# A nanobody against DNA topoisomerase IV from Aureicoccus marinus

A tryptophan lay on a β-strand of the target, DNA topoisomerase IV from Aureicoccus marinus, with isoleucines nearby and charged residues around them. A 118-residue nanobody was placed against this surface and edited, each variant being built on and compared with the best design so far, the current lead. Every structure, and every gain, loss or lack of change described here, was computed rather than measured.

Target sequence (possibly a single domain): MVLLVCLSSCVEQPQRNCKDHHTGDYWVIIEQNGKKDSTLISRTEELQIEEYQQRRDTSYLRWLNDCEFVLRMANPKNKQEEKPLRFKIVSSDETSYAFEYSLVKDKGNPLKGVAIKKR

Starting nanobody: QVKLEESGGGLVQAGGSLRLSCAASGRTVSDDFMGWFRQTPGKERELVAAIIWSTGRTHYADSVKGRFTISRDNAKSTVYLQMNSLKPEDTAVYYCAAADVDVPRLYWGPGTQVTVSS

Backbone model:
Amino acid sequence: MVLLVCLSSCVEQPQRNCKDHHTGDYWVIIEQNGKKDSTLISRTEELQIEEYQQRRDTSYLRWLNDCEFVLRMANPKNKQEEKPLRFKIVSSDETSYAFEYSLVKDKGNPLKGVAIKKR
Amino acid sequence: QVKLEESGGGLVQAGGSLRLSCAASGRTVSDDFMGWFRQTPGKERELVAAIIWSTGRTHYADSVKGRFTISRDNAKSTVYLQMNSLKPEDTAVYYCAAADVDVPRLYWGPGTQVTVSS
Repeated sequence: MVLLVCLSSCVEQPQRNCKDHHTGDYWVIIEQNGKKDSTLISRTEELQIEEYQQRRDTSYLRWLNDCEFVLRMANPKNKQEEKPLRFKIVSSDETSYAFEYSLVKDKGNPLKGVAIKKR
Repeated sequence: QVKLEESGGGLVQAGGSLRLSCAASGRTVSDDFMGWFRQTPGKERELVAAIIWSTGRTHYADSVKGRFTISRDNAKSTVYLQMNSLKPEDTAVYYCAAADVDVPRLYWGPGTQVTVSS
């Protein structure tokens, strides 16, 4: 009996190689408040620099494990920006990764994004 | 599954213009990201221009700012790259790419050759 059913819910997960994305330059796409937006980032081992519209913001970067990191803005402009964000890479390939993120202190209902290598 | 198809590549003299098109079709037309990358032999693929489909916000590589313009046609699910003042260093295979934050995957077209002669 051959009942090989290709279900649309079956996901072949590529091997996550999160370390390949610890540094680099990315175009990052996120959804916030029902709207999608993007920013350019440059990530080193210790910092992430983000360029959005005409703001350039630096965040301190700390990896919790191979696939999860925390960003804390170096010069926050308000109380919301003082709050650290936790990011988790949930899938990746050679040129991009998908991630979830949330406030470190509020882990419910994480938001989503995709990061695409610029080069 | 999104399917991307580029057109408009070809041979042009330096200083000339080309317009690339990328038509998106398939199950979901992305409302997040569409953009253009290019690759020359022996080099990594690089981002050239990108547009957020829903807002129209654009980004450009420094090497093409002021010369290239990305735009969209929502009715045709198509993104365009207008390339003006072309230089020999713009010679590359140009790839259309699309992403959606709800589909953790980058989709690529097969690419179109652009050759700029001096």

Residues are numbered sequentially along each chain, not by an antibody scheme. All edits belong to the nanobody, and residues of its partner are marked as the target's.

## The aromatic patch and its borders

The first variant was D31E/D32E/F33Y/L106I. In CDR1, D31 grazed target K36, D32 formed a salt bridge with it, and F33 lay against target W27, I29 and I116. L106 in CDR3 also touched that I116. The set was predicted to be tolerated and was not kept. The salt bridge disappeared, but Y33 hydrogen-bonded to the backbone of target I30, and I106 reached target S96, V114 and I116, so gains may have offset losses.

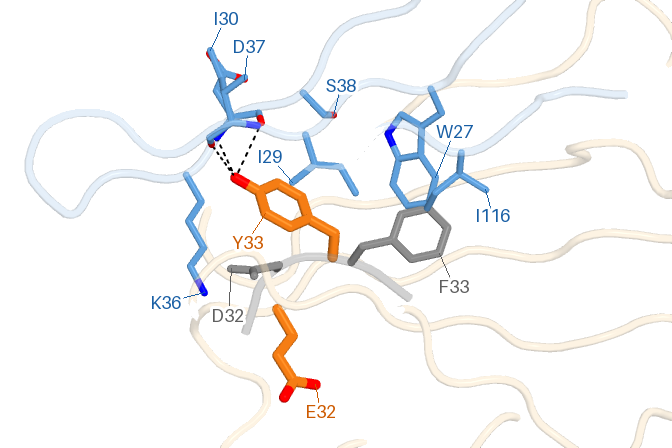
F33Y and D32E near target W27, I29, I30 and K36, with old side chains in gray, new ones in orange and target residues in blue. Here and below, any dashes link polar atoms that lie close in one sampled model; only those that persist from model to model count as bonds in the text.

F33H put a smaller, more polar ring where phenylalanine met target W27, I29 and I116. The prediction was that this was damaging. No reliable binding arrangement emerged, although histidine plausibly suited the nonpolar patch poorly.

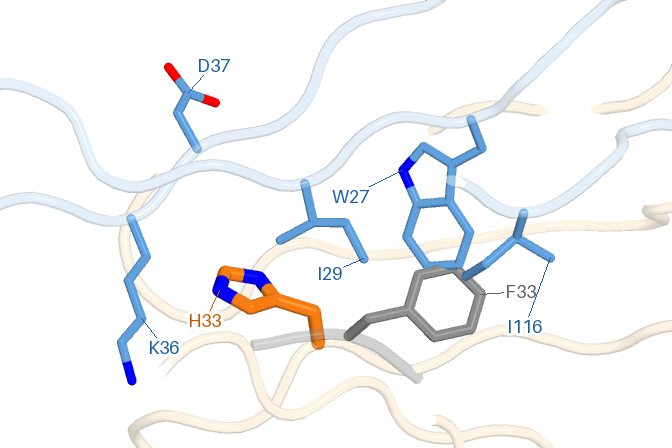
F33H beside target W27, I29 and I116.

P104W replaced a CDR3 proline that rested on target A98. It was predicted to be tolerated, leaving the lead unchanged. Tryptophan added target V90 and K112 and a hydrogen bond to the backbone of target F99, so this edge apparently had room for bulk without rewarding it.

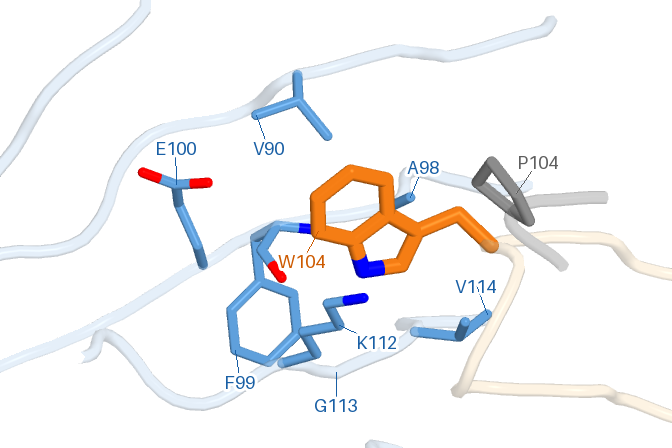
P104W among target V90, A98, F99 and K112.

R57I removed a CDR2 arginine that paired with target D37 and both lay against and hydrogen-bonded to target Y52. This edit was predicted to be damaging. The complex could not be modelled with confidence, perhaps because a short, branched hydrocarbon offered neither polar interaction.

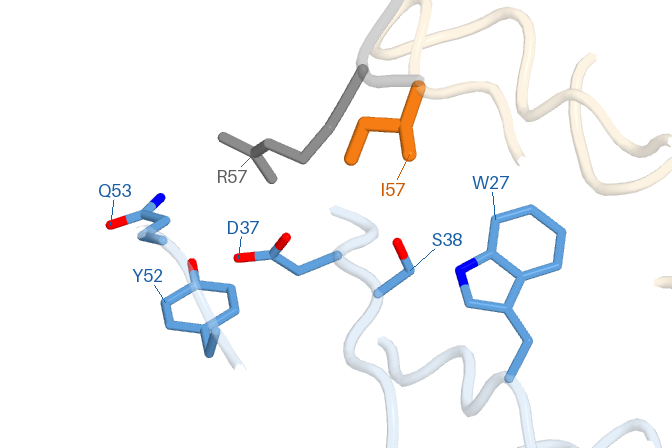
R57I near target D37, Y52 and Q53.

F33A/V101I shrank the residue on target W27, I29 and I116 while enlarging a CDR3 valine that touched target I29 and K36. The pair was predicted to be advantageous and became the current lead. A33 still met target W27 and I29, while I101 extended to target I30, E31, K112 and G113. Neither edit could be credited alone, but a ring at position 33 was evidently dispensable in this setting.

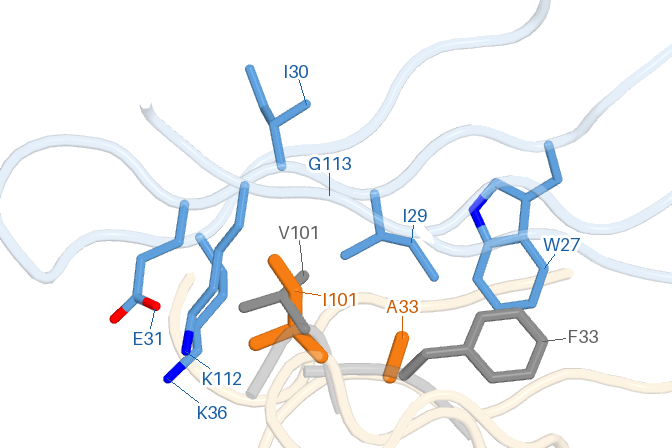
V101I and F33A with target W27, I29, I30, E31, K36, K112 and G113.

## CDR3 and the surrounding loops

L106F changed a leucine whose only partner was target I116. Predicted to be strongly advantageous, it was carried forward. The ring spanned target W27, I29, S96, V114, A115 and I116, and the nanobody's F37, A99 and W108 gained contacts too. A broad, flat side chain probably filled this largely hydrophobic surface better than leucine had.

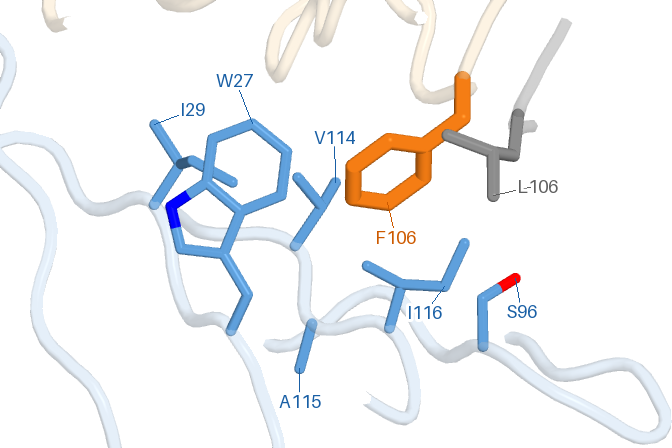
L106F against target W27, I29, S96, V114, A115 and I116.

V29F enlarged a CDR1 residue with no lasting target contact. It was predicted to be tolerated and was not adopted. The phenylalanine likewise found no partner, which likely explained the lack of effect.

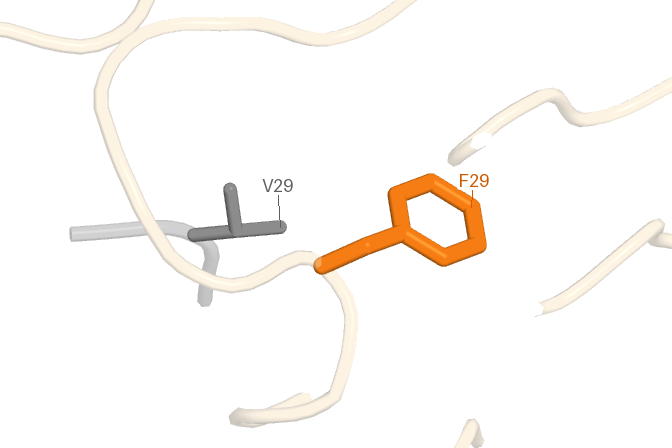
V29F, with no target residue close enough to be drawn.

R57Y revisited the arginine, which in the current lead engaged target D37, Y52 and Q53. The exchange was predicted to be tolerated, and arginine stayed. Tyrosine gave up the salt bridge but lay against target Y52 and Q53 and hydrogen-bonded to the latter's backbone. Taken with R57I, this suggested that reach and hydrogen bonding mattered more than charge.

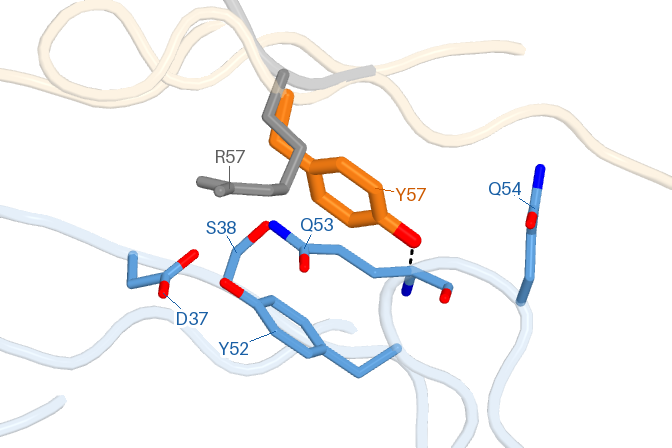
R57Y near target D37, Y52 and Q53.

D100G/P104Y altered an aspartate that brushed target V114 and the proline on target A98. Together they were predicted to be tolerated, and the lead stood. Y104 added target V90 and K112 and a hydrogen bond to target E100, while the nanobody's D102 lost a salt bridge to target K112. Again, extra contacts from position 104 brought no net benefit.

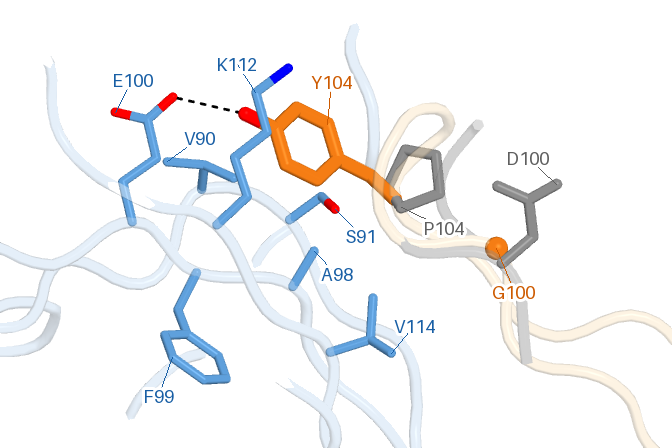
P104Y and D100G with target V90, A98, E100, K112 and V114.

## The lysines at the rim

D32W/D102W replaced two aspartates, salt-bridged to target K36 and K112 respectively. The prediction for this pair was severely damaging. W32 made no stable contact, and W102 merely leaned on target K112. Losing both charge pairs, or accommodating two bulky rings, could have been responsible.

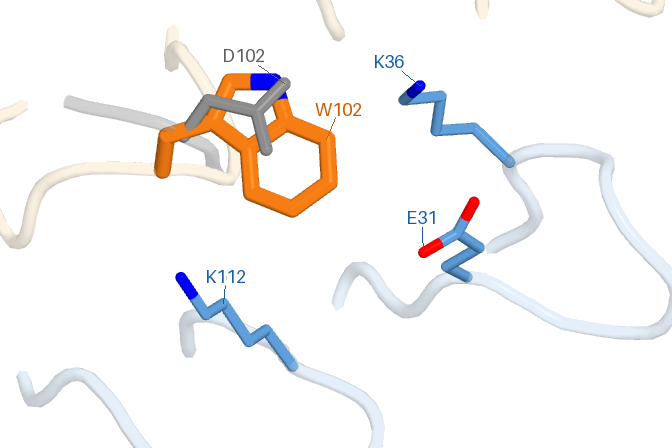
D102W near target E31, K36 and K112.

D32L/A50M/D100S/F106I changed the partner of target K36, an alanine on target W27, the aspartate skimming target V114, and the broadly packed phenylalanine. This variant, too, was predicted to be severely damaging. M50 and S100 kept their predecessors' contacts, but both lysine salt bridges vanished and I106 held only target S96 and I116. Given the earlier effect of L106F, losing the ring was a likely contributor.

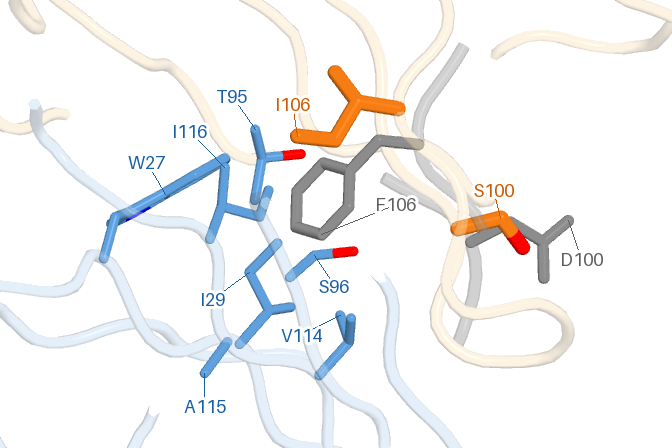
F106I and D100S with target W27, I29, S96, V114 and I116.

D102T removed the charge facing target K112, with no other edit. It was predicted to be tolerated and was not retained. Threonine had no steady partner, so this salt bridge seemed expendable, and its loss alone was unlikely to explain D32W/D102W.

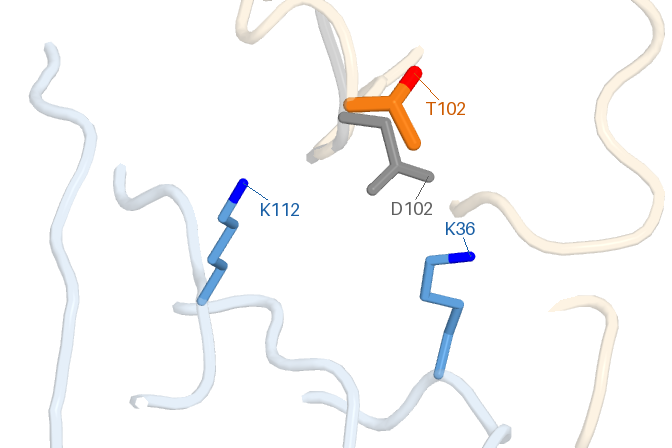
D102T near target K36 and K112.

## CDR2 and the edges of the patch

I52V trimmed a methyl group from a CDR2 residue lying on target D37 and S38. The edit was predicted to be advantageous, giving a new lead. Valine kept both contacts, and the nanobody's S54 gained a hydrogen bond to the backbone of target K36. The smaller side chain may have let the loop settle closer.

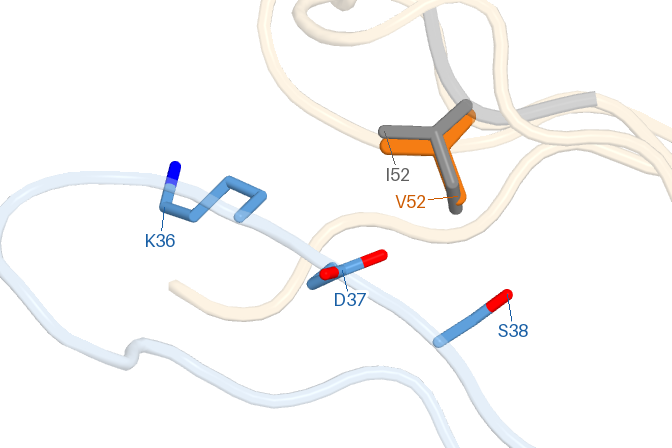
I52V beside target K36, D37 and S38.

V29F/G35L/D102A/P104A combined edits to the uncontacted valine, a glycine just reaching target W27, the aspartate paired with target K112, and the proline on target A98. The combination was predicted to be advantageous, and all four edits were carried forward. L35 now packed against target W27, and the nanobody's R45 hydrogen-bonded to target T95. F29 and A102 had no steady partners, and A104 made only glancing contacts. Filling space beside the tryptophan was a plausible cause, but G35L was never tested alone.

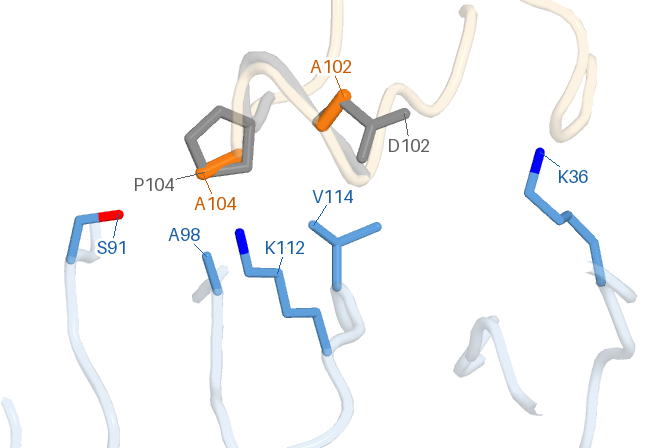
P104A and D102A near target S91, A98, K112 and V114.

D31Y altered a CDR1 aspartate that had no persistent contact in the current lead. It was predicted to be tolerated and left the lead as it was. Tyrosine also stayed clear of the target, presumably leaving the interface undisturbed.

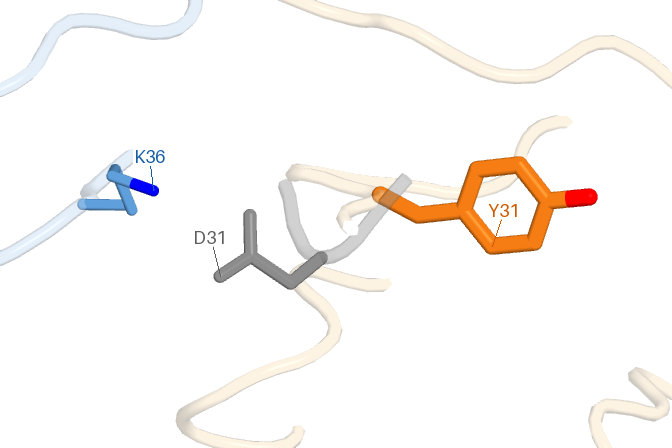
D31Y near target K36.

S54D/A104E placed acids where serine grazed target K36 and alanine grazed target S91, A98 and V114. The two together were predicted to be damaging. D54 met target K35 and K36, but E104 sat close to target E100. Repulsion between the glutamates would fit, since the uncharged residues tried at 104 had appeared only in tolerated or advantageous variants, though S54D could not be excluded.

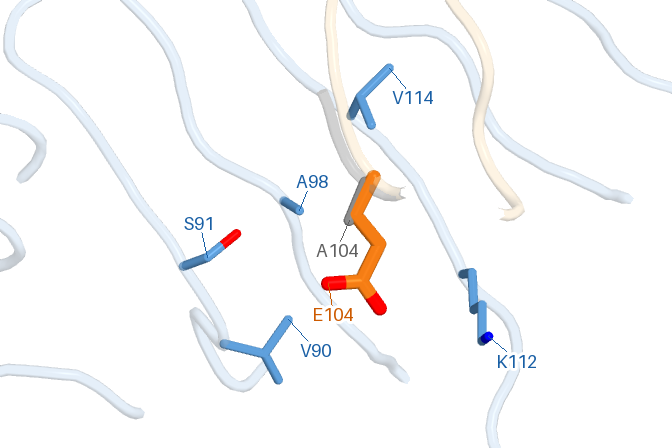
A104E among target V90, S91, A98, K112 and V114.

L35F/A99N/I101Q/F106K changed the leucine on target W27, an alanine skimming target W27, I29 and V114, the isoleucine spanning target I29 to E31, K112 and G113, and the phenylalanine over target S96 and V114 to I116. The set was predicted to be severely damaging. No dependable complex was obtained, so individual effects were unknown, but three polar side chains probably clashed with the nonpolar character of this surface.

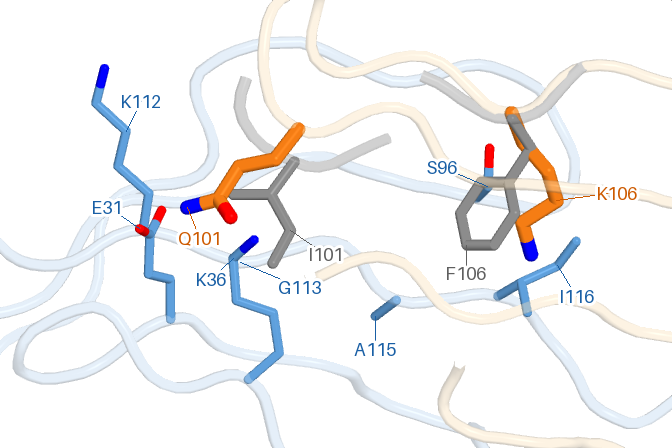
I101Q and F106K laid onto the earlier design's pose, near target E31, S96, K112, A115 and I116.

## What the target wants from a binder

The best design carried V29F/F33A/G35L/I52V/V101I/D102A/P104A/L106F. It was predicted to be far better than the start, with a confidently modelled interface.

Final nanobody: QVKLEESGGGLVQAGGSLRLSCAASGRTFSDDAMLWFRQTPGKERELVAAIVWSTGRTHYADSVKGRFTISRDNAKSTVYLQMNSLKPEDTAVYYCAAADIAVARFYWGPGTQVTVSS

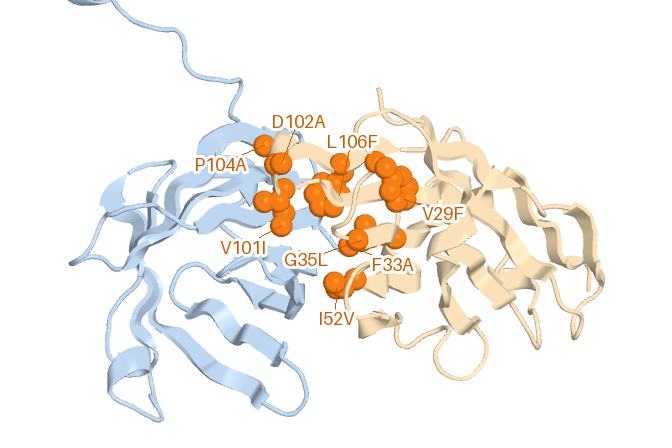
The whole final complex, with the target in pale blue, the nanobody in pale orange and side chains that differ from the start as orange spheres.

The predictions favored hydrophobic coverage of target W27, I29, V114 and I116. The clearest preferences, each shown by a single edit, were phenylalanine over leucine at nanobody position 106 and valine over isoleucine at 52. I101 on target I29, and A33 and L35 on target W27, were supported only in combination. The nanobody's L47, A50 and H59 also surrounded that tryptophan, with L47 forming a backbone hydrogen bond to target K118.

At the rim, the predictions favored a long, hydrogen-bonding side chain at nanobody position 57, either arginine or tyrosine. D32 on target K36 seemed worth keeping, since hydrophobic replacements occurred only in severely damaging variants, although glutamate was tolerated within a set. Nanobody positions 29 and 31 were permissive, 102 needed no charge, and 104 accepted small or aromatic residues. The choices to avoid were histidine at 33, isoleucine at 57 and, less certainly, polar residues in the hydrophobic center, paired tryptophans at 32 and 102, or an acid facing target E100.